The target was an HNH nuclease domain-containing protein from Corynebacterium, possibly a single domain of it. The site comprised a short strand, the helix following it and neighbouring loops. The binder was a nanobody, numbered here sequentially along its chain.

Target sequence: MIIFKEIPGYSRYEVSNKGQVRRKEDGSLLEGGLSSQGYPKVKLTNEDGDRKDENVHVLEARAFYGVVPGGYVTHLNGNKTDNRLGNLRYVVSDPVQAQRAFQRALRERRPRAVRHGDGL

Starting nanobody: QVQLQESGGGLVQPGGSLRLSCTASESVFNAISLGWYRQISGKERELVARIRTSSGSTDYSDSVKGRFTITRDNTKNTVYLQMNSLKRGDTAVYYCNAALRFGFIPLEIWGQGTQVTVSS

All structures and changes in binding came from a prediction model's assessment of each interface, and none was measured.

## Mutant 1: E108N

The mutation E108N, in CDR3, was predicted to tighten the binder's hold greatly. The starting design had no reliable pose, whereas Asn108 lay against the target's Arg89 and formed a backbone-to-backbone hydrogen bond with its Tyr90. These contacts did not explain the preference, since glutamate would ordinarily suit a neighbouring arginine. The mutation was carried forward.

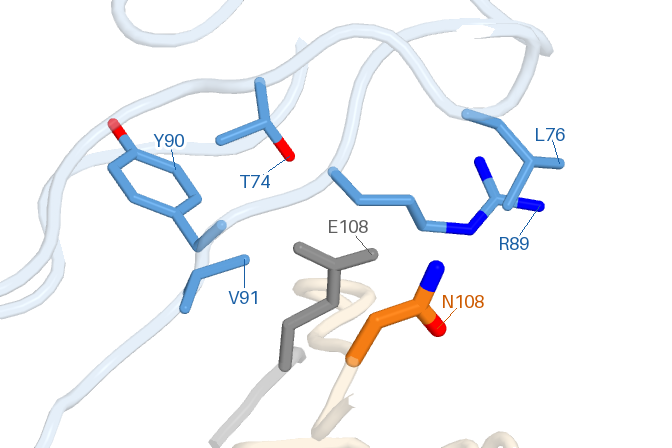
E108N near the target's Arg89 and Tyr90, with the old side chain gray, the new one orange and target residues blue. Throughout, dashed lines are the polar contacts of just the one model drawn; the discussion ignores those that don't recur across predictions.

## Mutant 2: F102M and P106N

Together, the CDR3 mutations F102M and P106N probably made a much worse binder than the best design so far. The binder's Phe102 had nestled among the target's Val68, Ala98, Gln99 and Phe102, while Pro106 had touched Tyr65 and Arg89 and bonded to the Tyr90 backbone. No dependable pose remained, and neither mutation could be singled out.

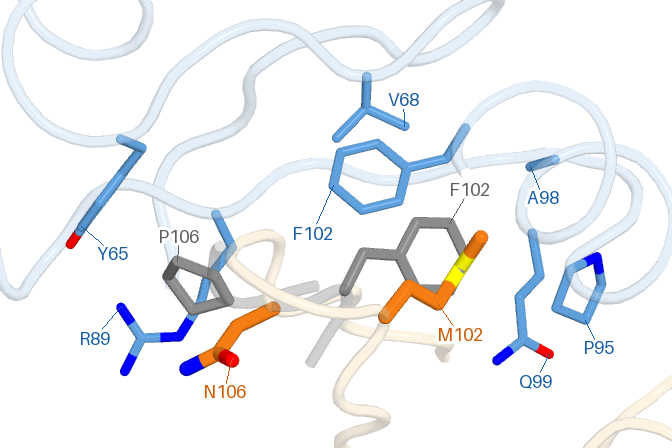
F102M and P106N overlaid on the earlier pose, near the target's Tyr65, Val68, Arg89 and Phe102.

## Mutant 3: F102L

With F102L alone, predicted binding worsened. Leucine reached the same four target residues as phenylalanine, which suggested that a broad aromatic ring filled this largely hydrophobic pocket better than a smaller, branched chain.

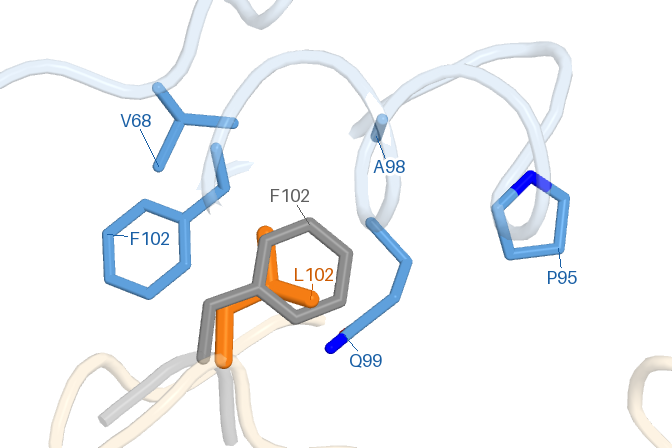
F102L among the target's Val68, Ala98, Gln99 and Phe102.

## Mutant 4: F102P and I109K

The mutant carrying F102P and I109K was expected to bind far less avidly, and could not be placed with confidence. It lost the ring in the pocket and put a charge where the binder's Ile109, also in CDR3, had met the target's Pro95. Either change could have been responsible.

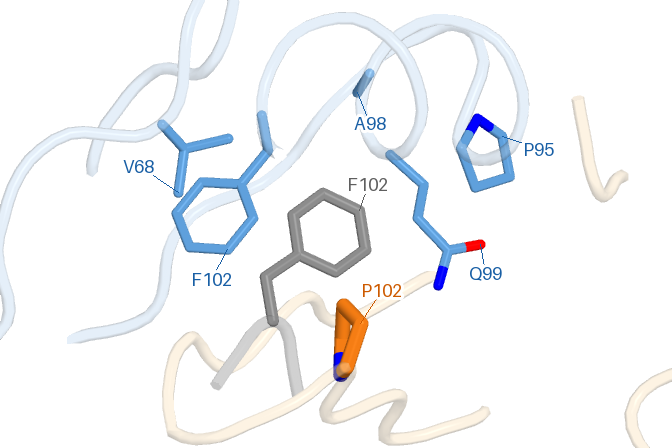
F102P overlaid on the earlier pose, near the target's Val68, Ala98 and Phe102.

## Mutant 5: P106L

In the P106L mutant, the modelled association was much weaker. The pose changed: Leu106 kept the target's Arg89 and the Tyr90 backbone bond, but left Tyr65 for Val91 and a backbone bond with Val92. Proline's rigid ring may have held the loop in a more favourable alignment.

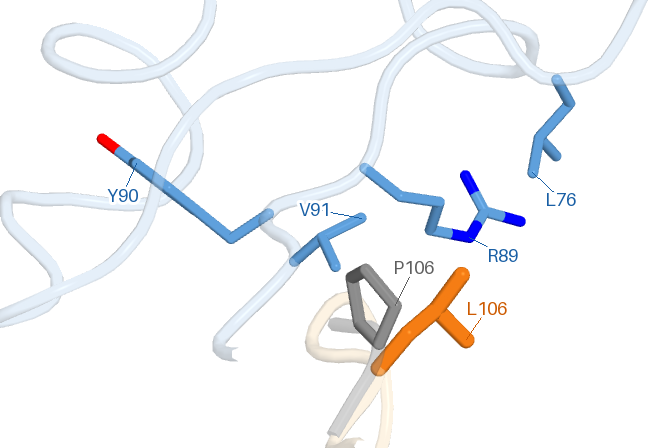
P106L near the target's Arg89, Tyr90 and Val91, with the old binder overlaid on the new pose.

## Mutant 6: I105M

The I105M mutant was predicted to associate far less readily. Ile105, in CDR3, had fitted against the target's Tyr65, Gly66, Val68, Tyr90 and Phe102, but methionine gave no credible pose. Since both side chains are hydrophobic, isoleucine's compact, branched shape probably mattered.

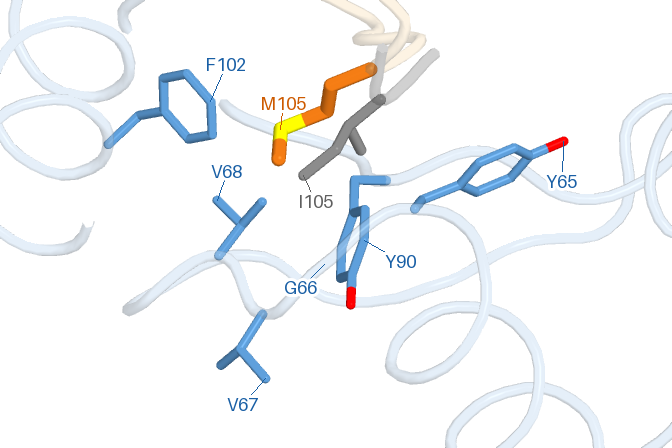
I105M among the target's Tyr65, Gly66, Val68, Tyr90 and Phe102.

## Mutant 7: I109T

The change to I109T loosened the computed hold considerably. Isoleucine had rested on the target's Pro95, whereas threonine made no lasting contact, and the binder's Ile105 also lost the target's Gly66. Threonine was perhaps too short and polar to cover the proline ring.

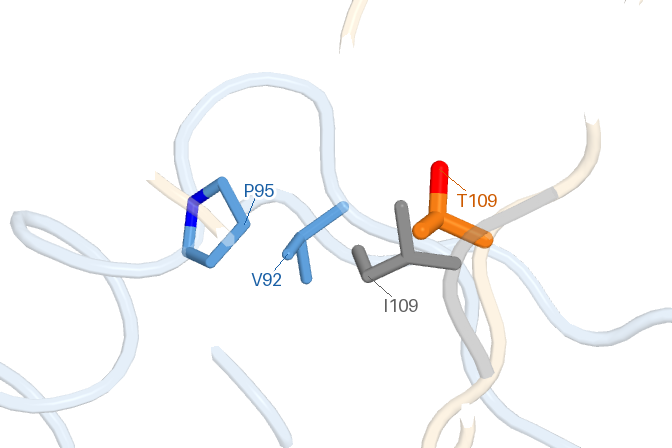
I109T beside the target's Val92 and Pro95.

## Mutant 8: L107V

L107V, in CDR3, probably made a better binder. Valine touched the target's Tyr90 and Val92, as leucine had. Elsewhere, the binder's Gln3 gained a hydrogen bond to the target's Ser93 backbone, and its Ser27 reached Pro95. The smaller, strand-favouring residue may have let the nanobody settle closer. This became the best design so far.

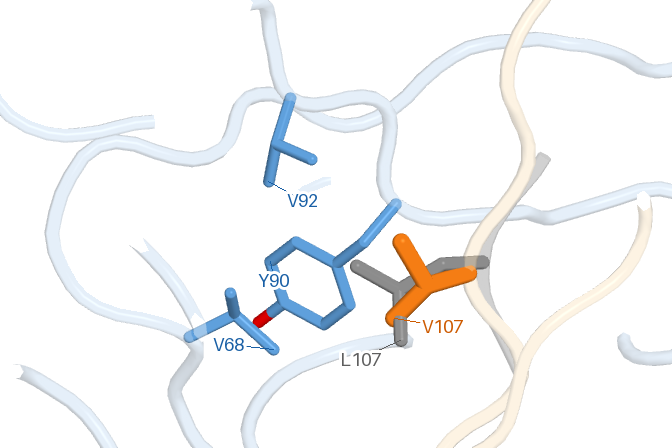
L107V near the target's Val68, Tyr90 and Val92.

## Mutant 9: V28L and F102H

When V28L and F102H were combined, predicted binding deteriorated sharply and no reliable pose emerged. Val28, in CDR1, had only grazed the target's Pro95, while the binder's Phe102 had occupied the pocket. Placing polar histidine there was the likelier cause, although the mutations were not separated.

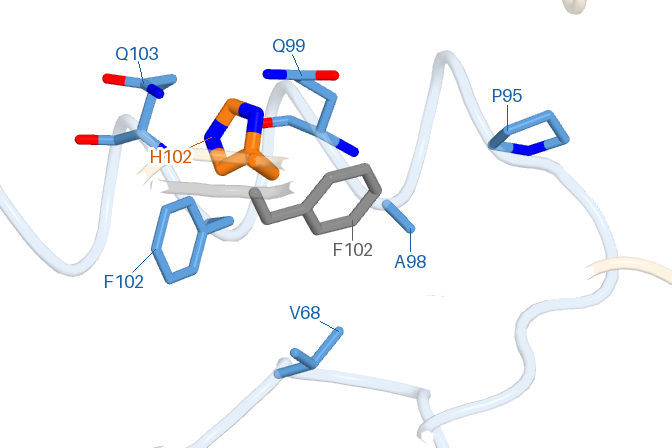
F102H overlaid on the earlier pose, near the target's Val68, Ala98, Gln99 and Phe102.

## Mutant 10: F102T

The F102T mutant was likely to bind far less avidly than the best design so far, and lacked a convincing pose. Small, polar threonine presumably could not span the pocket from the target's Val68 to its Phe102, consistent with the milder loss seen with leucine.

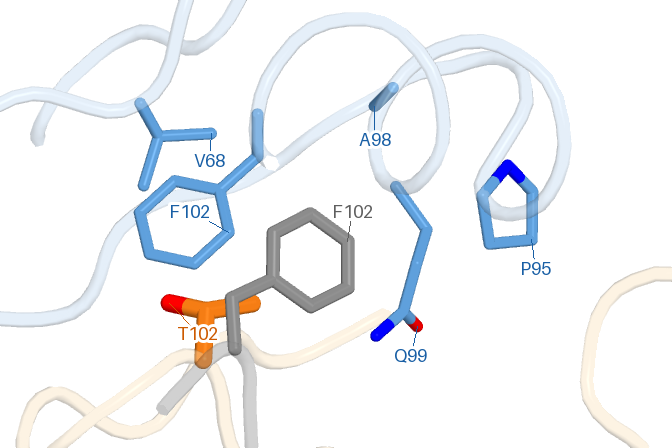
F102T overlaid on the earlier pose, near the target's Val68, Ala98 and Phe102.

## Mutant 11: I109N

With I109N, the computed association was much weaker. Ile109 by then touched both Val92 and Pro95 of the target, and the mutant had no dependable pose. A short polar amide seemed poorly suited to these two nonpolar residues.

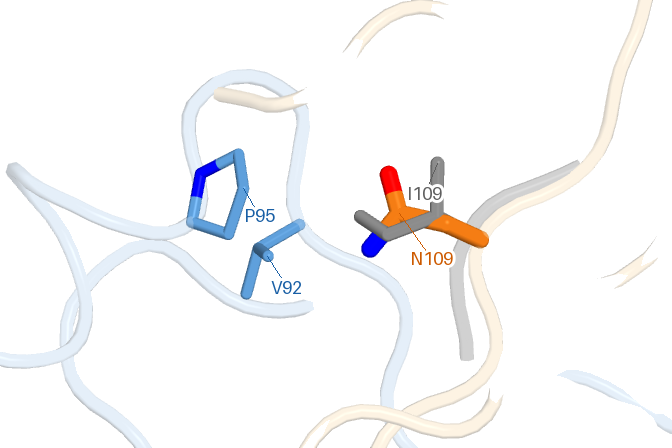
I109N overlaid on the earlier pose, beside the target's Val92 and Pro95.

## Mutant 12: P106W

The P106W mutant was expected to engage the target far less readily. No trustworthy pose replaced the one in which proline met the target's Tyr65, Arg89 and Tyr90. Like leucine, tryptophan added bulk and removed a backbone constraint, and either could have disturbed the fit.

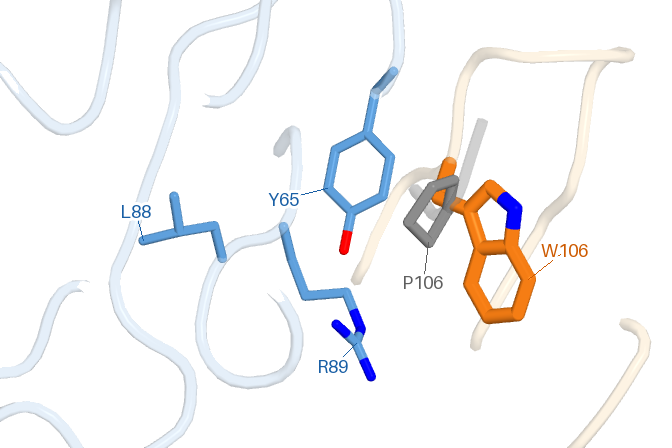
P106W overlaid on the earlier pose, near the target's Tyr65, Leu88 and Arg89.

## Mutant 13: G103W and I105F

The paired CDR3 mutations G103W and I105F greatly loosened the predicted hold, leaving the pose uncertain. Gly103 had only brushed the target's Phe102, whereas Ile105 had been enclosed by five target residues. The larger rings may have crowded the interface, but their separate effects were unknown.

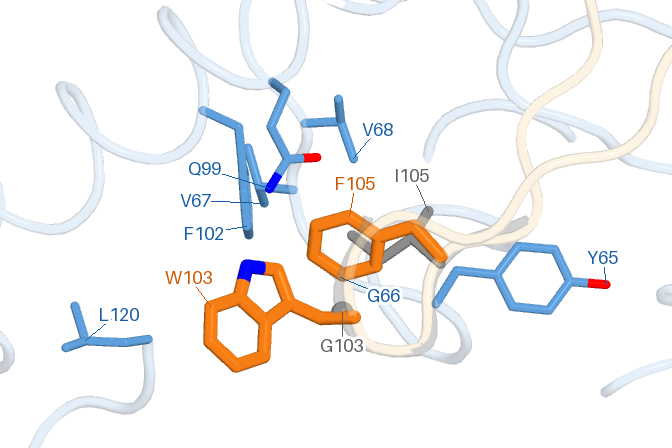
G103W and I105F near the target's Tyr65, Val68, Gln99 and Phe102.

## Mutant 14: I109R

I109R probably made a worse binder. Arginine still lay against the target's Pro95 and exchanged packing on Val92 for a hydrogen bond to its backbone. The binder's Gln3 lost Ser93 and Pro95, and its Ser27 also lost Pro95. Arginine's long hydrocarbon stem may have partly replaced isoleucine, explaining a smaller loss than with threonine or asparagine.

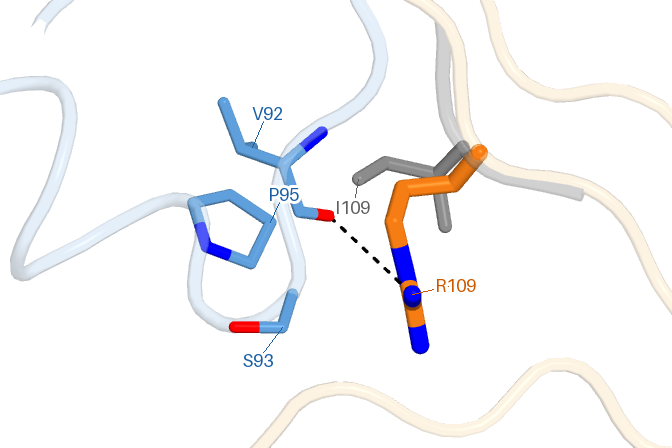
I109R beside the target's Val92, Ser93 and Pro95.

## Mutant 15: V28I and L100F

With V28I in CDR1 and L100F in CDR3, predicted binding improved. Both positions had scarcely reached the target's Pro95, and both larger side chains now packed against it. The binder's Val2 gained a backbone bond with Ser93 and contacts with Asp94 and Pro95, as the Gln3 and Ser27 contacts disappeared. Fuller burial of the proline plausibly helped, though neither mutation could be credited alone. Both were carried forward.

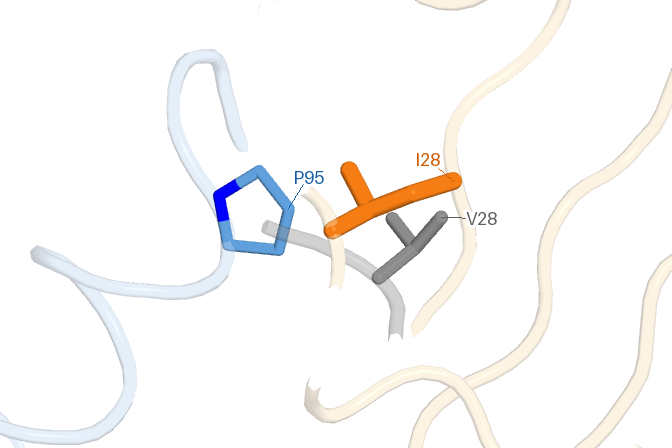
V28I beside the target's Pro95.

## Mutant 16: G103M

The G103M mutant was likely to bind about as well as the best design so far. Methionine packed against the target's Phe102, which glycine had only skimmed. However, the binder's Arg101 lost its backbone hydrogen bond to Gln99, and the binder's Phe102 lost Pro95, perhaps cancelling the gain. Glycine was retained.

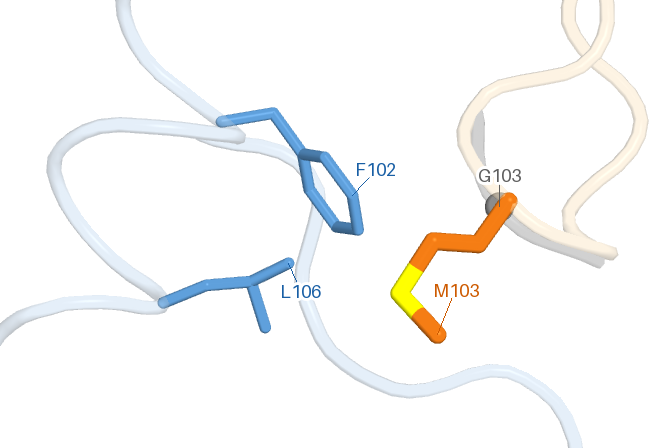
G103M near the target's Phe102 and Leu106.

## Mutant 17: F102L and N108E

In the mutant combining F102L and N108E, the modelled association was much weaker. Leu102 stayed in the pocket but lost the target's Pro95. Glu108 gained a salt bridge with Arg89 and a backbone bond with Val92, and the binder's Trp110 reached Val91. Meanwhile, the binder's Val2 and Glu26 left Asp94, and its Asn30 lost a hydrogen bond to the Pro95 backbone. Both residues had been disfavoured earlier, so both may have contributed, and the salt bridge did not compensate.

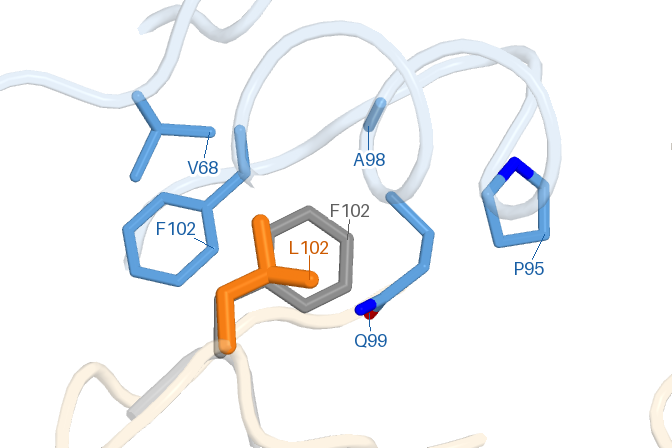
F102L among the target's Val68, Pro95, Ala98, Gln99 and Phe102.

## The resulting design

The best design overall was mutant 15, carrying V28I, L100F, L107V and E108N. It had a confidently modelled interface and was predicted to bind far better than the starting nanobody.

Final sequence: QVQLQESGGGLVQPGGSLRLSCTASESIFNAISLGWYRQISGKERELVARIRTSSGSTDYSDSVKGRFTITRDNTKNTVYLQMNSLKRGDTAVYYCNAAFRFGFIPVNIWGQGTQVTVSS

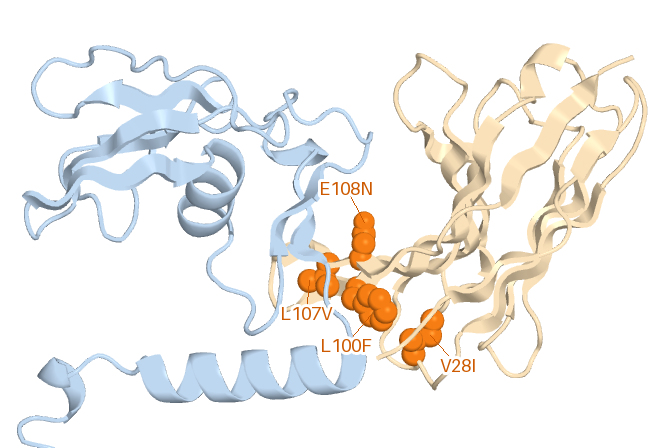
The final complex, with the target pale blue, the binder pale orange and side chains that differ from the start as orange spheres.

The predictions favoured an interface carried mainly by CDR3, with binder residues 106 and 108 hydrogen-bonded to the backbone of the target's Tyr90. They preferred rigid proline at 106, valine over leucine at 107, and asparagine over glutamate at 108, despite the nearby arginine. The hydrophobic surface around the target's Val68 and Phe102 called for phenylalanine at binder position 102 and compact, branched isoleucine at 105.

The target's Pro95 was best covered by nonpolar side chains: Ile109, together with the jointly introduced Ile28 and Phe100. Framework residues Tyr37, Glu44, Arg45 and Trp110 also met the target's Leu76–Asn79 loop, but were never varied. Position 103 tolerated methionine without benefit. The changes to avoid, by these predictions, were smaller or polar residues at 102, polar or charged ones at 109, a flexible chain at 105, and bulky replacements for the proline at 106.